Student: What is the starting design, and how does it sit on its target?

The target, a WYL domain-containing protein from Chloroflexota: MVSASEADAIIAEHKVIAVNLRWSRDGRNYRLDAAVLSLESGHMLRLRGFVGRTNRSLAVLFENTPIRKYTVHDRHRDPVSREVIRQPHKHYWDDDWQDKRVYIPDDIRTGDPNEELLDFLAECNIELNGRYLPGTFRELSMP

The starting nanobody: QVQLQESGGGLVQAGGSLRLSCAASGNTFSIDMYGWYRQAPGKEREFVAAIFSNGGTVYADSVKGRFTISRDNAKNTVYLQMNSLKPEDTAVYYCASIESEYWGQGTQVTVSS

A model of the two together, with the target as the first chain:
Amino acid sequence: MVSASEADAIIAEHKVIAVNLRWSRDGRNYRLDAAVLSLESGHMLRLRGFVGRTNRSLAVLFENTPIRKYTVHDRHRDPVSREVIRQPHKHYWDDDWQDKRVYIPDDIRTGDPNEELLDFLAECNIELNGRYLPGTFRELSMP
Amino acid sequence: QVQLQESGGGLVQAGGSLRLSCAASGNTFSIDMYGWYRQAPGKEREFVAAIFSNGGTVYADSVKGRFTISRDNAKNTVYLQMNSLKPEDTAVYYCASIESEYWGQGTQVTVSS
């Protein structure tokens, strides 16, 4: 199991995505999935994204564990502070609560999933060494 | 799905050279990232080198200038040319498909002093 200190260390390492990033359609929803390589340790990670009509998320996973997550959806209650959060928030790994600890971000521009992705990459120290092909998300805006 | 098979390991004297090959099967070779990792007895697996779909490369500091990773898309093969080998390079070398997270079975490299 990944410890909180190990997860934070991995997030701090310089990482790269070496392919073009694009959103793929999945029915009415959109998904993104790319390998991420940590340049100092060689850890293999995944970037996963989801955009749906009522929710969206971004995550960095190590060994199938989400060590950092950003979500925009319905409310979430932080298990330690017990604060109910209805705004966009991030999840971080905690040894006692795993990925259920959350906070309200002030470093990600919310509203446009394309900007959220780029800000999330920057916060996770992920360099895109390929092209980002922005999503239009047309199926979400049609009645 | 990707299957990976390493070859080219063996015993070599310090200062010598070896070329490792990693044959990949599957229909995503040209768009995947490949890497070489190594594991010495009693140690954690460590990163050696990676090659991106666009031809870019990354090396661990311990091998820069001595090792070269390359790919041949026509043969679906990734190579690791290892020059100026040192006893510290002794390990089982693994090829990995980084995008798909598949691993080969490994090939032993032993460098005698």

Tutor: Every structure and binding outcome here comes from a prediction, not a measurement. Residues are numbered sequentially along each chain, not by an antibody scheme.

The nanobody lies against target strands and their neighboring loops. Its framework residues Y37 and W103, with I98 and E101 of CDR3, gather around target M44. Binder Y37 also hydrogen bonds to the backbone of target G42, while binder F47 rests on target L37 and G42. M33 in CDR1 and F52 in CDR2 cover target A18, and binder E99 reaches target R46.

Student: The first mutant is E99Q. Binder E99 forms a salt bridge and a backbone hydrogen bond with target R46, and it lies against A35 and hydrogen bonds to its backbone. What happens without the charge?

Tutor: There is a large predicted loss, with no reliable placement for the nanobody. Glutamine is similar in size but cannot form a salt bridge, so this particular design may lean on that attraction.

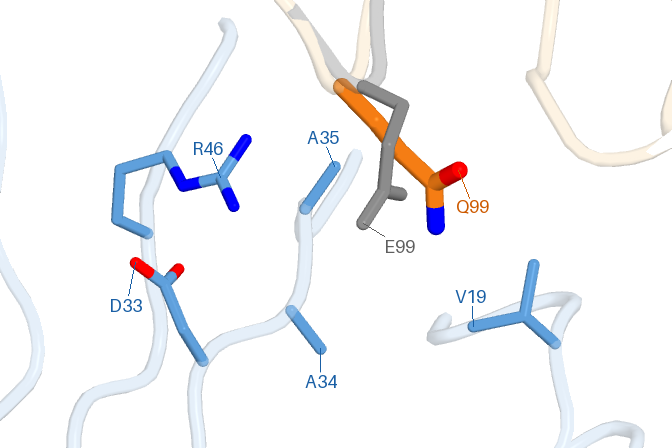
E99Q laid onto the earlier pose near target A35 and R46, with the old side chain gray, the new one orange and target residues blue. Here and below, any dashes link polar atoms that lie close in one sampled model; the description keeps to bonds found in a majority of the models.

Student: What about V58K+I98W+E99D? Binder V58 touches target L39, I98 touches L37 and M44, and E99 pairs with R46.

Tutor: This mutant is expected to be a much weaker binder, and its pose is uncertain. Charge beside a leucine, a bulky ring or a shorter acid could each be responsible.

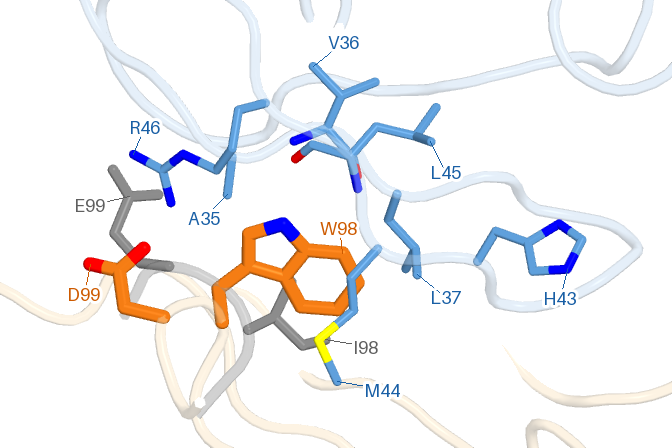
I98W+E99D laid onto the earlier pose near target L37, M44 and R46.

Student: In CDR2, S53 only grazes target A18 and V19. How does S53P fare?

Tutor: It gives a predicted gain and becomes the working design. Proline settles against target A18. Its nonpolar ring suits alanine's methyl group, and it may also stiffen the loop.

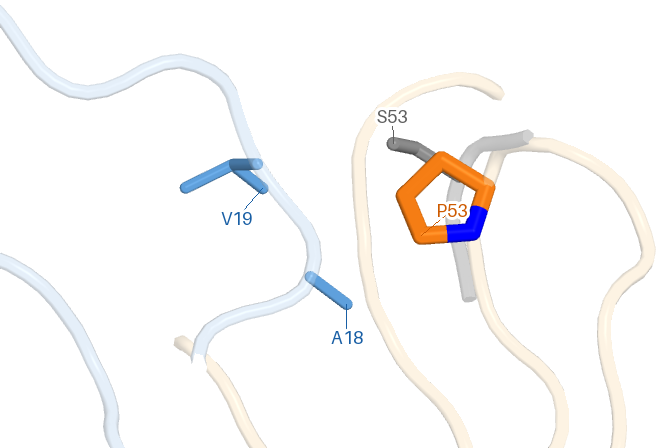
S53P beside target A18 and V19.

Student: Binder A96, in CDR3, is just at the edge of target M44. What does A96L do?

Tutor: It is predicted to destabilize the complex severely. Leucine does reach M44, but binder Y37 and W103 lose their hold on that residue, and I98 leaves target L37. The larger side chain seems to crowd out established packing.

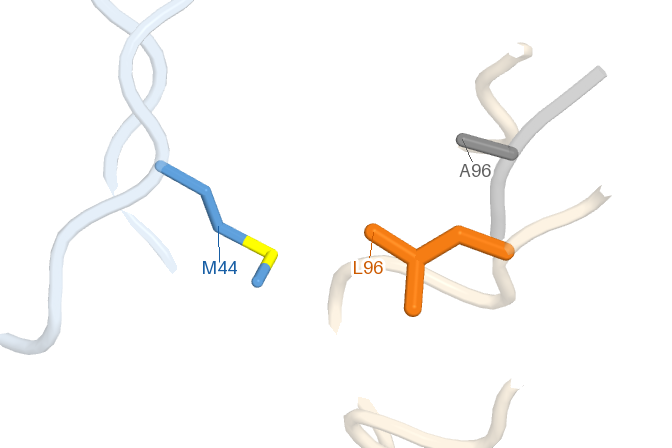
A96L beside target M44.

Student: Suppose E99Q is made with P53 present. Here binder E99 lies against target A35 and makes a backbone hydrogen bond with R46, without a salt bridge.

Tutor: The prediction is essentially unchanged, so the working design keeps E99. Glutamine retains the backbone bond, though not the A35 contact. With no salt bridge to lose, the charge plausibly matters less than it did at the start.

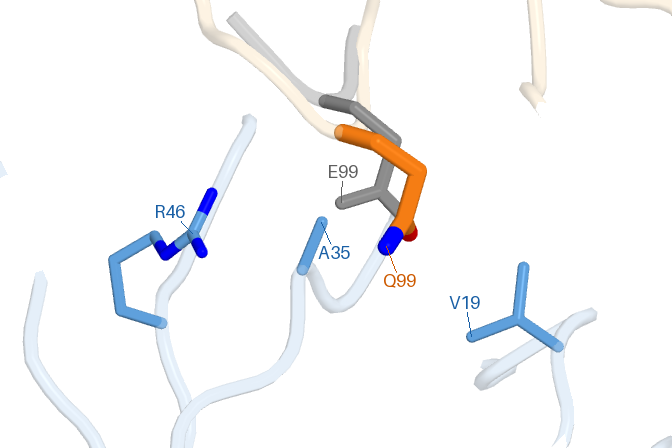
E99Q near target V19, A35 and R46.

Student: Binder P53 rests on target A18. And P53F?

Tutor: It comes out far behind in the prediction. Despite its size, phenylalanine only brushes target A18 and V19. Being nonpolar is apparently not enough, and proline's compact shape or backbone restraint may be what counts.

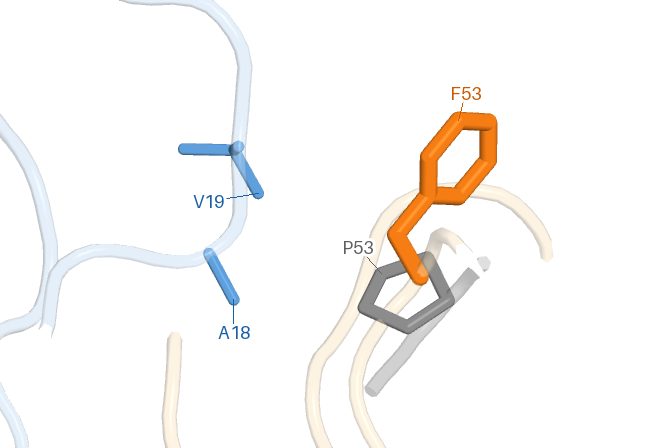
P53F beside target A18 and V19.

Student: What does proline do in CDR3, as E99P? The glutamate has its contact with target A35 and its backbone bond to R46.

Tutor: The result is a large predicted loss, and no convincing pose emerges. Proline lacks a backbone NH and restricts the chain, either of which could upset the pairing with R46.

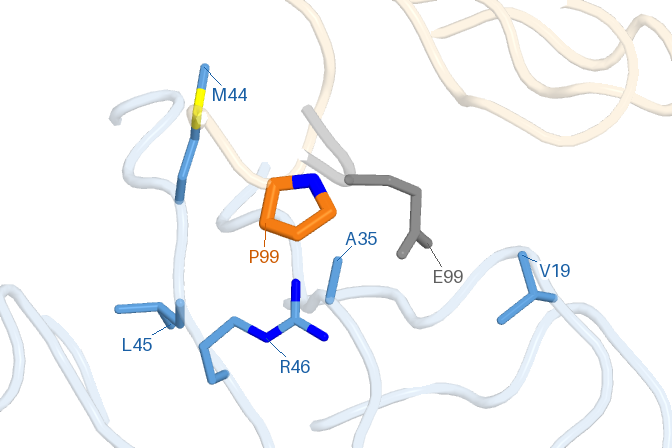
E99P laid onto the earlier pose near target A35 and R46.

Student: Binder E101, also in CDR3, leans on target M44. How about E101V?

Tutor: Expect a much weaker binder, with no dependable placement. Valine might seem a natural partner for methionine, but it is short and branches close to the backbone, which may suit this loop poorly.

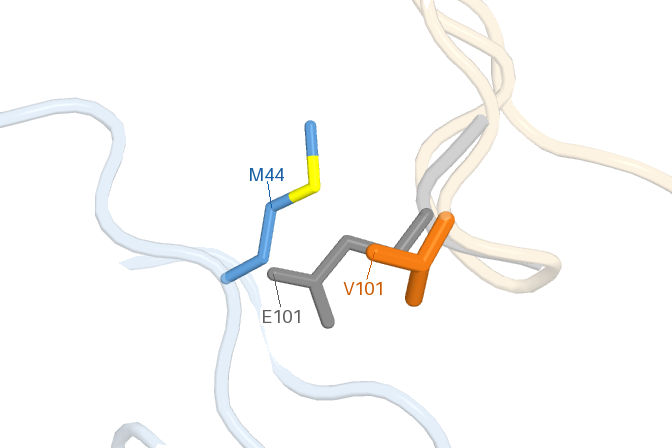
E101V laid onto the earlier pose beside target M44.

Student: Next is F52M+P53T+I98Q. Binder F52 covers target V16, A18 and N129, P53 meets A18, and I98 meets L37 and M44.

Tutor: Together they are predicted to destabilize the complex greatly, leaving the pose unresolved. Two swaps put polar groups against nonpolar surface and the other removes an aromatic ring, but their effects cannot be separated.

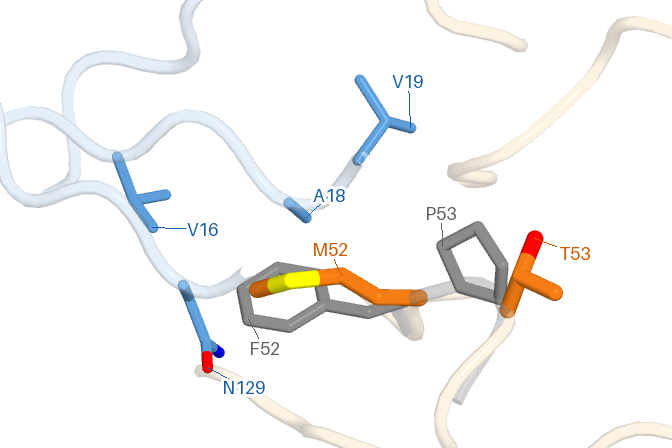
F52M+P53T laid onto the earlier pose near target V16, A18, V19 and N129.

Student: In CDR1, I31 hardly reaches target V19. What comes of I31W?

Tutor: It comes out about level in the prediction and is not carried forward. Tryptophan hardly reaches V19 either, so this position probably lies too far out for extra bulk to matter.

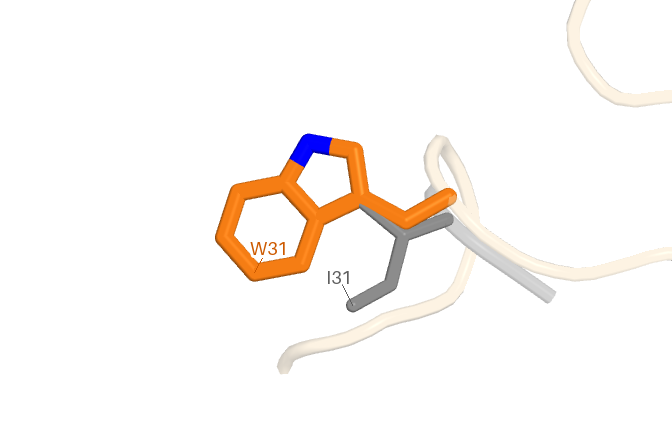
I31W, with no target residue close enough to be drawn.

Student: And E99F, replacing the glutamate that sits by target A35 and bonds through its backbone to R46?

Tutor: That brings a large predicted loss and no trustworthy pose. Phenylalanine could still make a backbone bond in principle, so its bulky, nonpolar ring is the likelier difficulty.

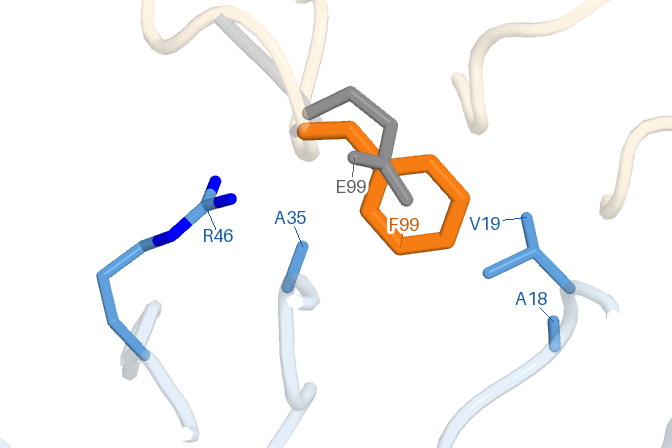
E99F laid onto the earlier pose near target A18, V19, A35 and R46.

Student: What about M33L+P53F+E99F? Binder M33 and P53 both touch target A18, while E99 contacts A35 and R46.

Tutor: The mutant falls far behind in the prediction, without a clear docking position. Each phenylalanine swap is already costly alone, so this says little about M33L.

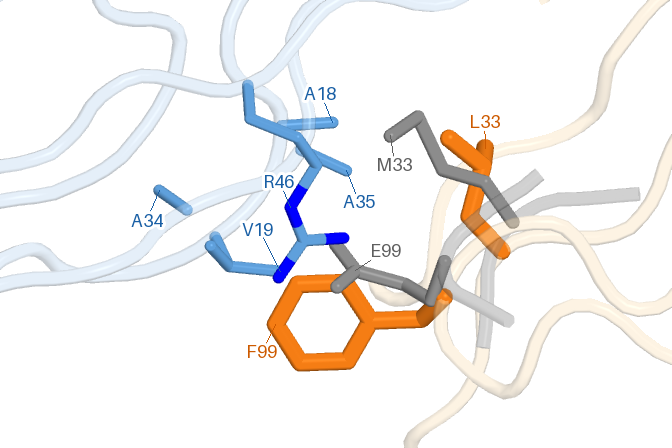
E99F+M33L near target A18, V19, A35 and R46.

Student: Then F52Y+N54Y+E99D. Binder F52 lies over target V16, A18 and N129, N54 skims N129, and E99 meets A35 and R46.

Tutor: It is expected to be a far weaker binder, and its placement is doubtful. The tyrosines may crowd CDR2, or aspartate may fit CDR3 badly. Both mutants containing E99D fare poorly, but neither isolates it.

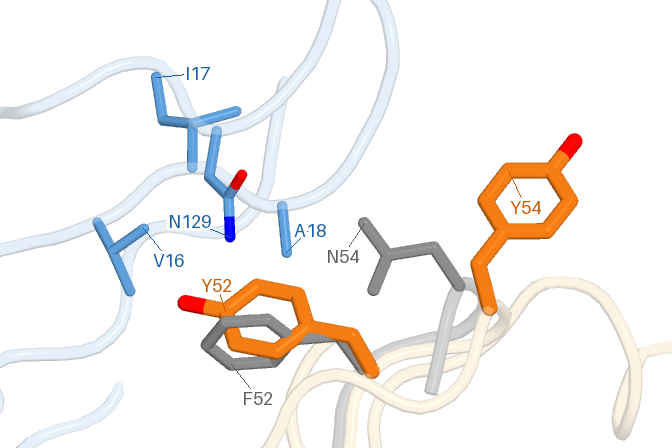
F52Y+N54Y laid onto the earlier pose near target V16, I17, A18 and N129.

Student: What does F52D do alone, replacing that ring over target V16, A18 and N129?

Tutor: It is predicted to destabilize the complex sharply, and no firm pose remains. Aspartate removes a broad nonpolar surface and would put a charge against valine and alanine, which probably cannot repay the cost of shedding its water.

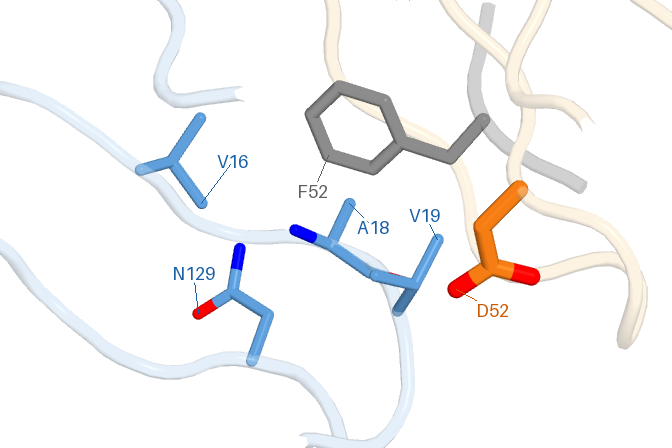
F52D near target V16, A18, V19 and N129.

Student: Back to binder E101, which leans on target M44. How does E101Y do?

Tutor: It comes out ahead in the prediction and joins P53 in the working design. The pose shifts, with tyrosine lying against target E63 and hydrogen bonding to N64. Binder M33 moves from target A18 to M44, binder A50 gains target L37, and F52 gains I17. Meanwhile binder V58 leaves target L39, and I98 leaves L37.

Tyrosine offers both a broad ring and a polar tip, which valine lacks. With so much rearranged, though, the benefit may not be purely local.

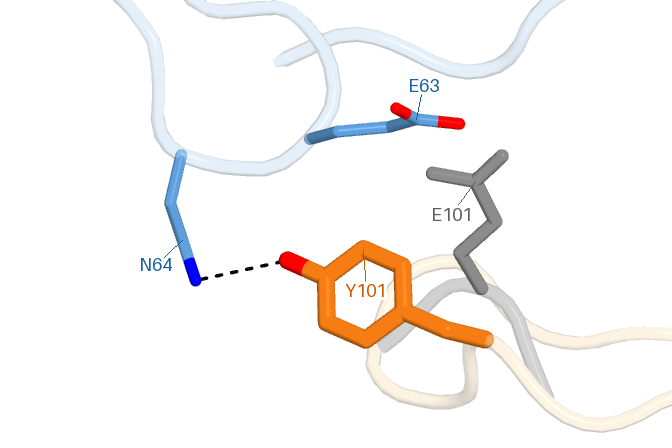
E101Y beside target E63 and N64, with the old binder laid onto the new pose.

Student: In this pose, binder I98 touches target A35, M44, L45 and R46. What about I98V?

Tutor: That is a predicted loss. Valine keeps M44 and R46 but no longer reaches A35 or L45, suggesting that isoleucine's extra carbon helps fill the space.

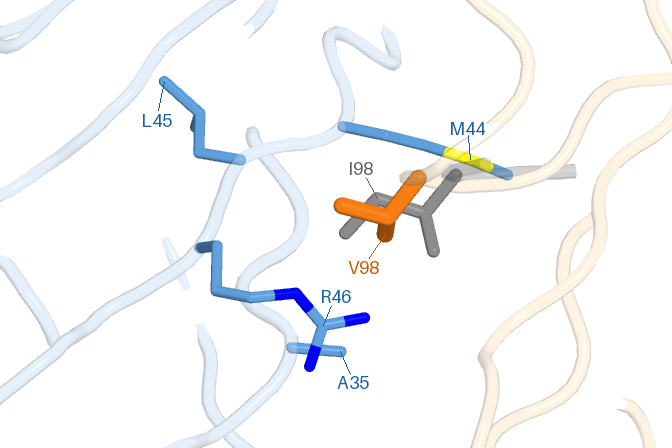
I98V among target A35, M44, L45 and R46.

Student: And Y101D, where the binder's tyrosine meets target E63 and bonds to N64?

Tutor: The mutant is expected to be a much weaker binder, with no credible pose. Aspartate gives up the ring and the reach, and its charge could be repelled by target E63.

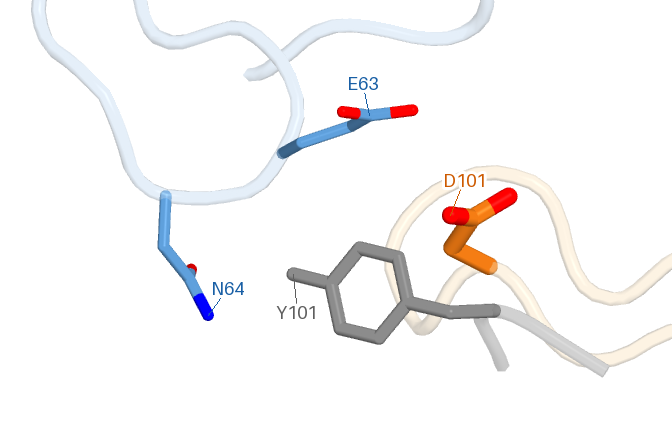
Y101D laid onto the earlier pose near target E63 and N64.

Student: What about F52L+V58S+E99Q? Binder F52 now spans target I17, A18, V19, A35 and L37. V58 touches L37, and E99 again has a salt bridge with R46.

Tutor: The combination is predicted to stabilize the complex and becomes the working design. The pose shifts again. Binder L52 rests on target V16, S58 lies against L39 and hydrogen bonds to its backbone, and Q99 makes a backbone bond with R46. Binder M33 and P53 regain target A18, and F47 picks up S41. In exchange, M33 leaves target M44, while F47 and A50 leave L37.

Leucine keeps position 52 nonpolar, and serine supplies a hydroxyl that valine lacks. Either may help, but no swap can take the credit alone. The salt bridge appears dispensable in this setting.

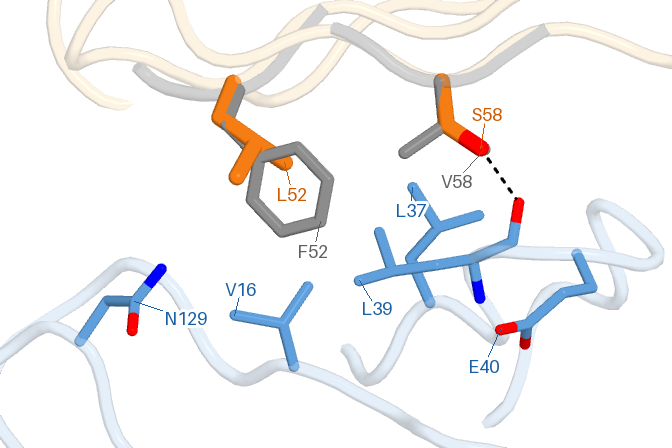
F52L+V58S near target V16, L37, L39, E40 and N129, with the old binder laid onto the new pose.

Student: Which design is best overall?

Tutor: That one, carrying F52L+S53P+V58S+E99Q+E101Y. It is expected to be a much stronger binder than the start, and its interface is predicted with confidence.

Its sequence: QVQLQESGGGLVQAGGSLRLSCAASGNTFSIDMYGWYRQAPGKEREFVAAILPNGGTSYADSVKGRFTISRDNAKNTVYLQMNSLKPEDTAVYYCASIQSYYWGQGTQVTVSS

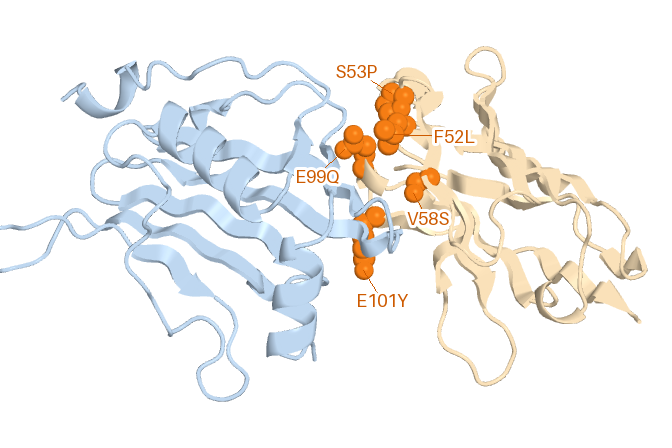
The whole final complex, with the target pale blue, the binder pale orange and the side chains that differ from the start as orange spheres.

Student: So what does this target want from a binder?

Tutor: The predictions favor well-fitted nonpolar packing with a few hydrogen bonds involving backbone. Target M44 is central, surrounded by binder Y37, I98, Y101 and W103, so the tyrosine at 101 ends up there rather than at E63 and N64. Isoleucine is preferred to valine at binder position 98, and alanine at 96 seems to leave the neighbors room.

On the target's V16 and A18 patch, the predictions favor a nonpolar residue such as leucine or phenylalanine at binder position 52, with proline at 53 and M33 alongside. The target loop from L39 to G42 takes packing from binder F47 and offers its backbone to Y37 and S58. Opposite target R46, binder position 99 suits glutamate or, once P53 is present, glutamine.

They disfavor aspartate at binder position 52, phenylalanine at 53, leucine at 96, proline or phenylalanine at 99, and valine or aspartate at 101. Extra bulk at 31 brings no expected benefit.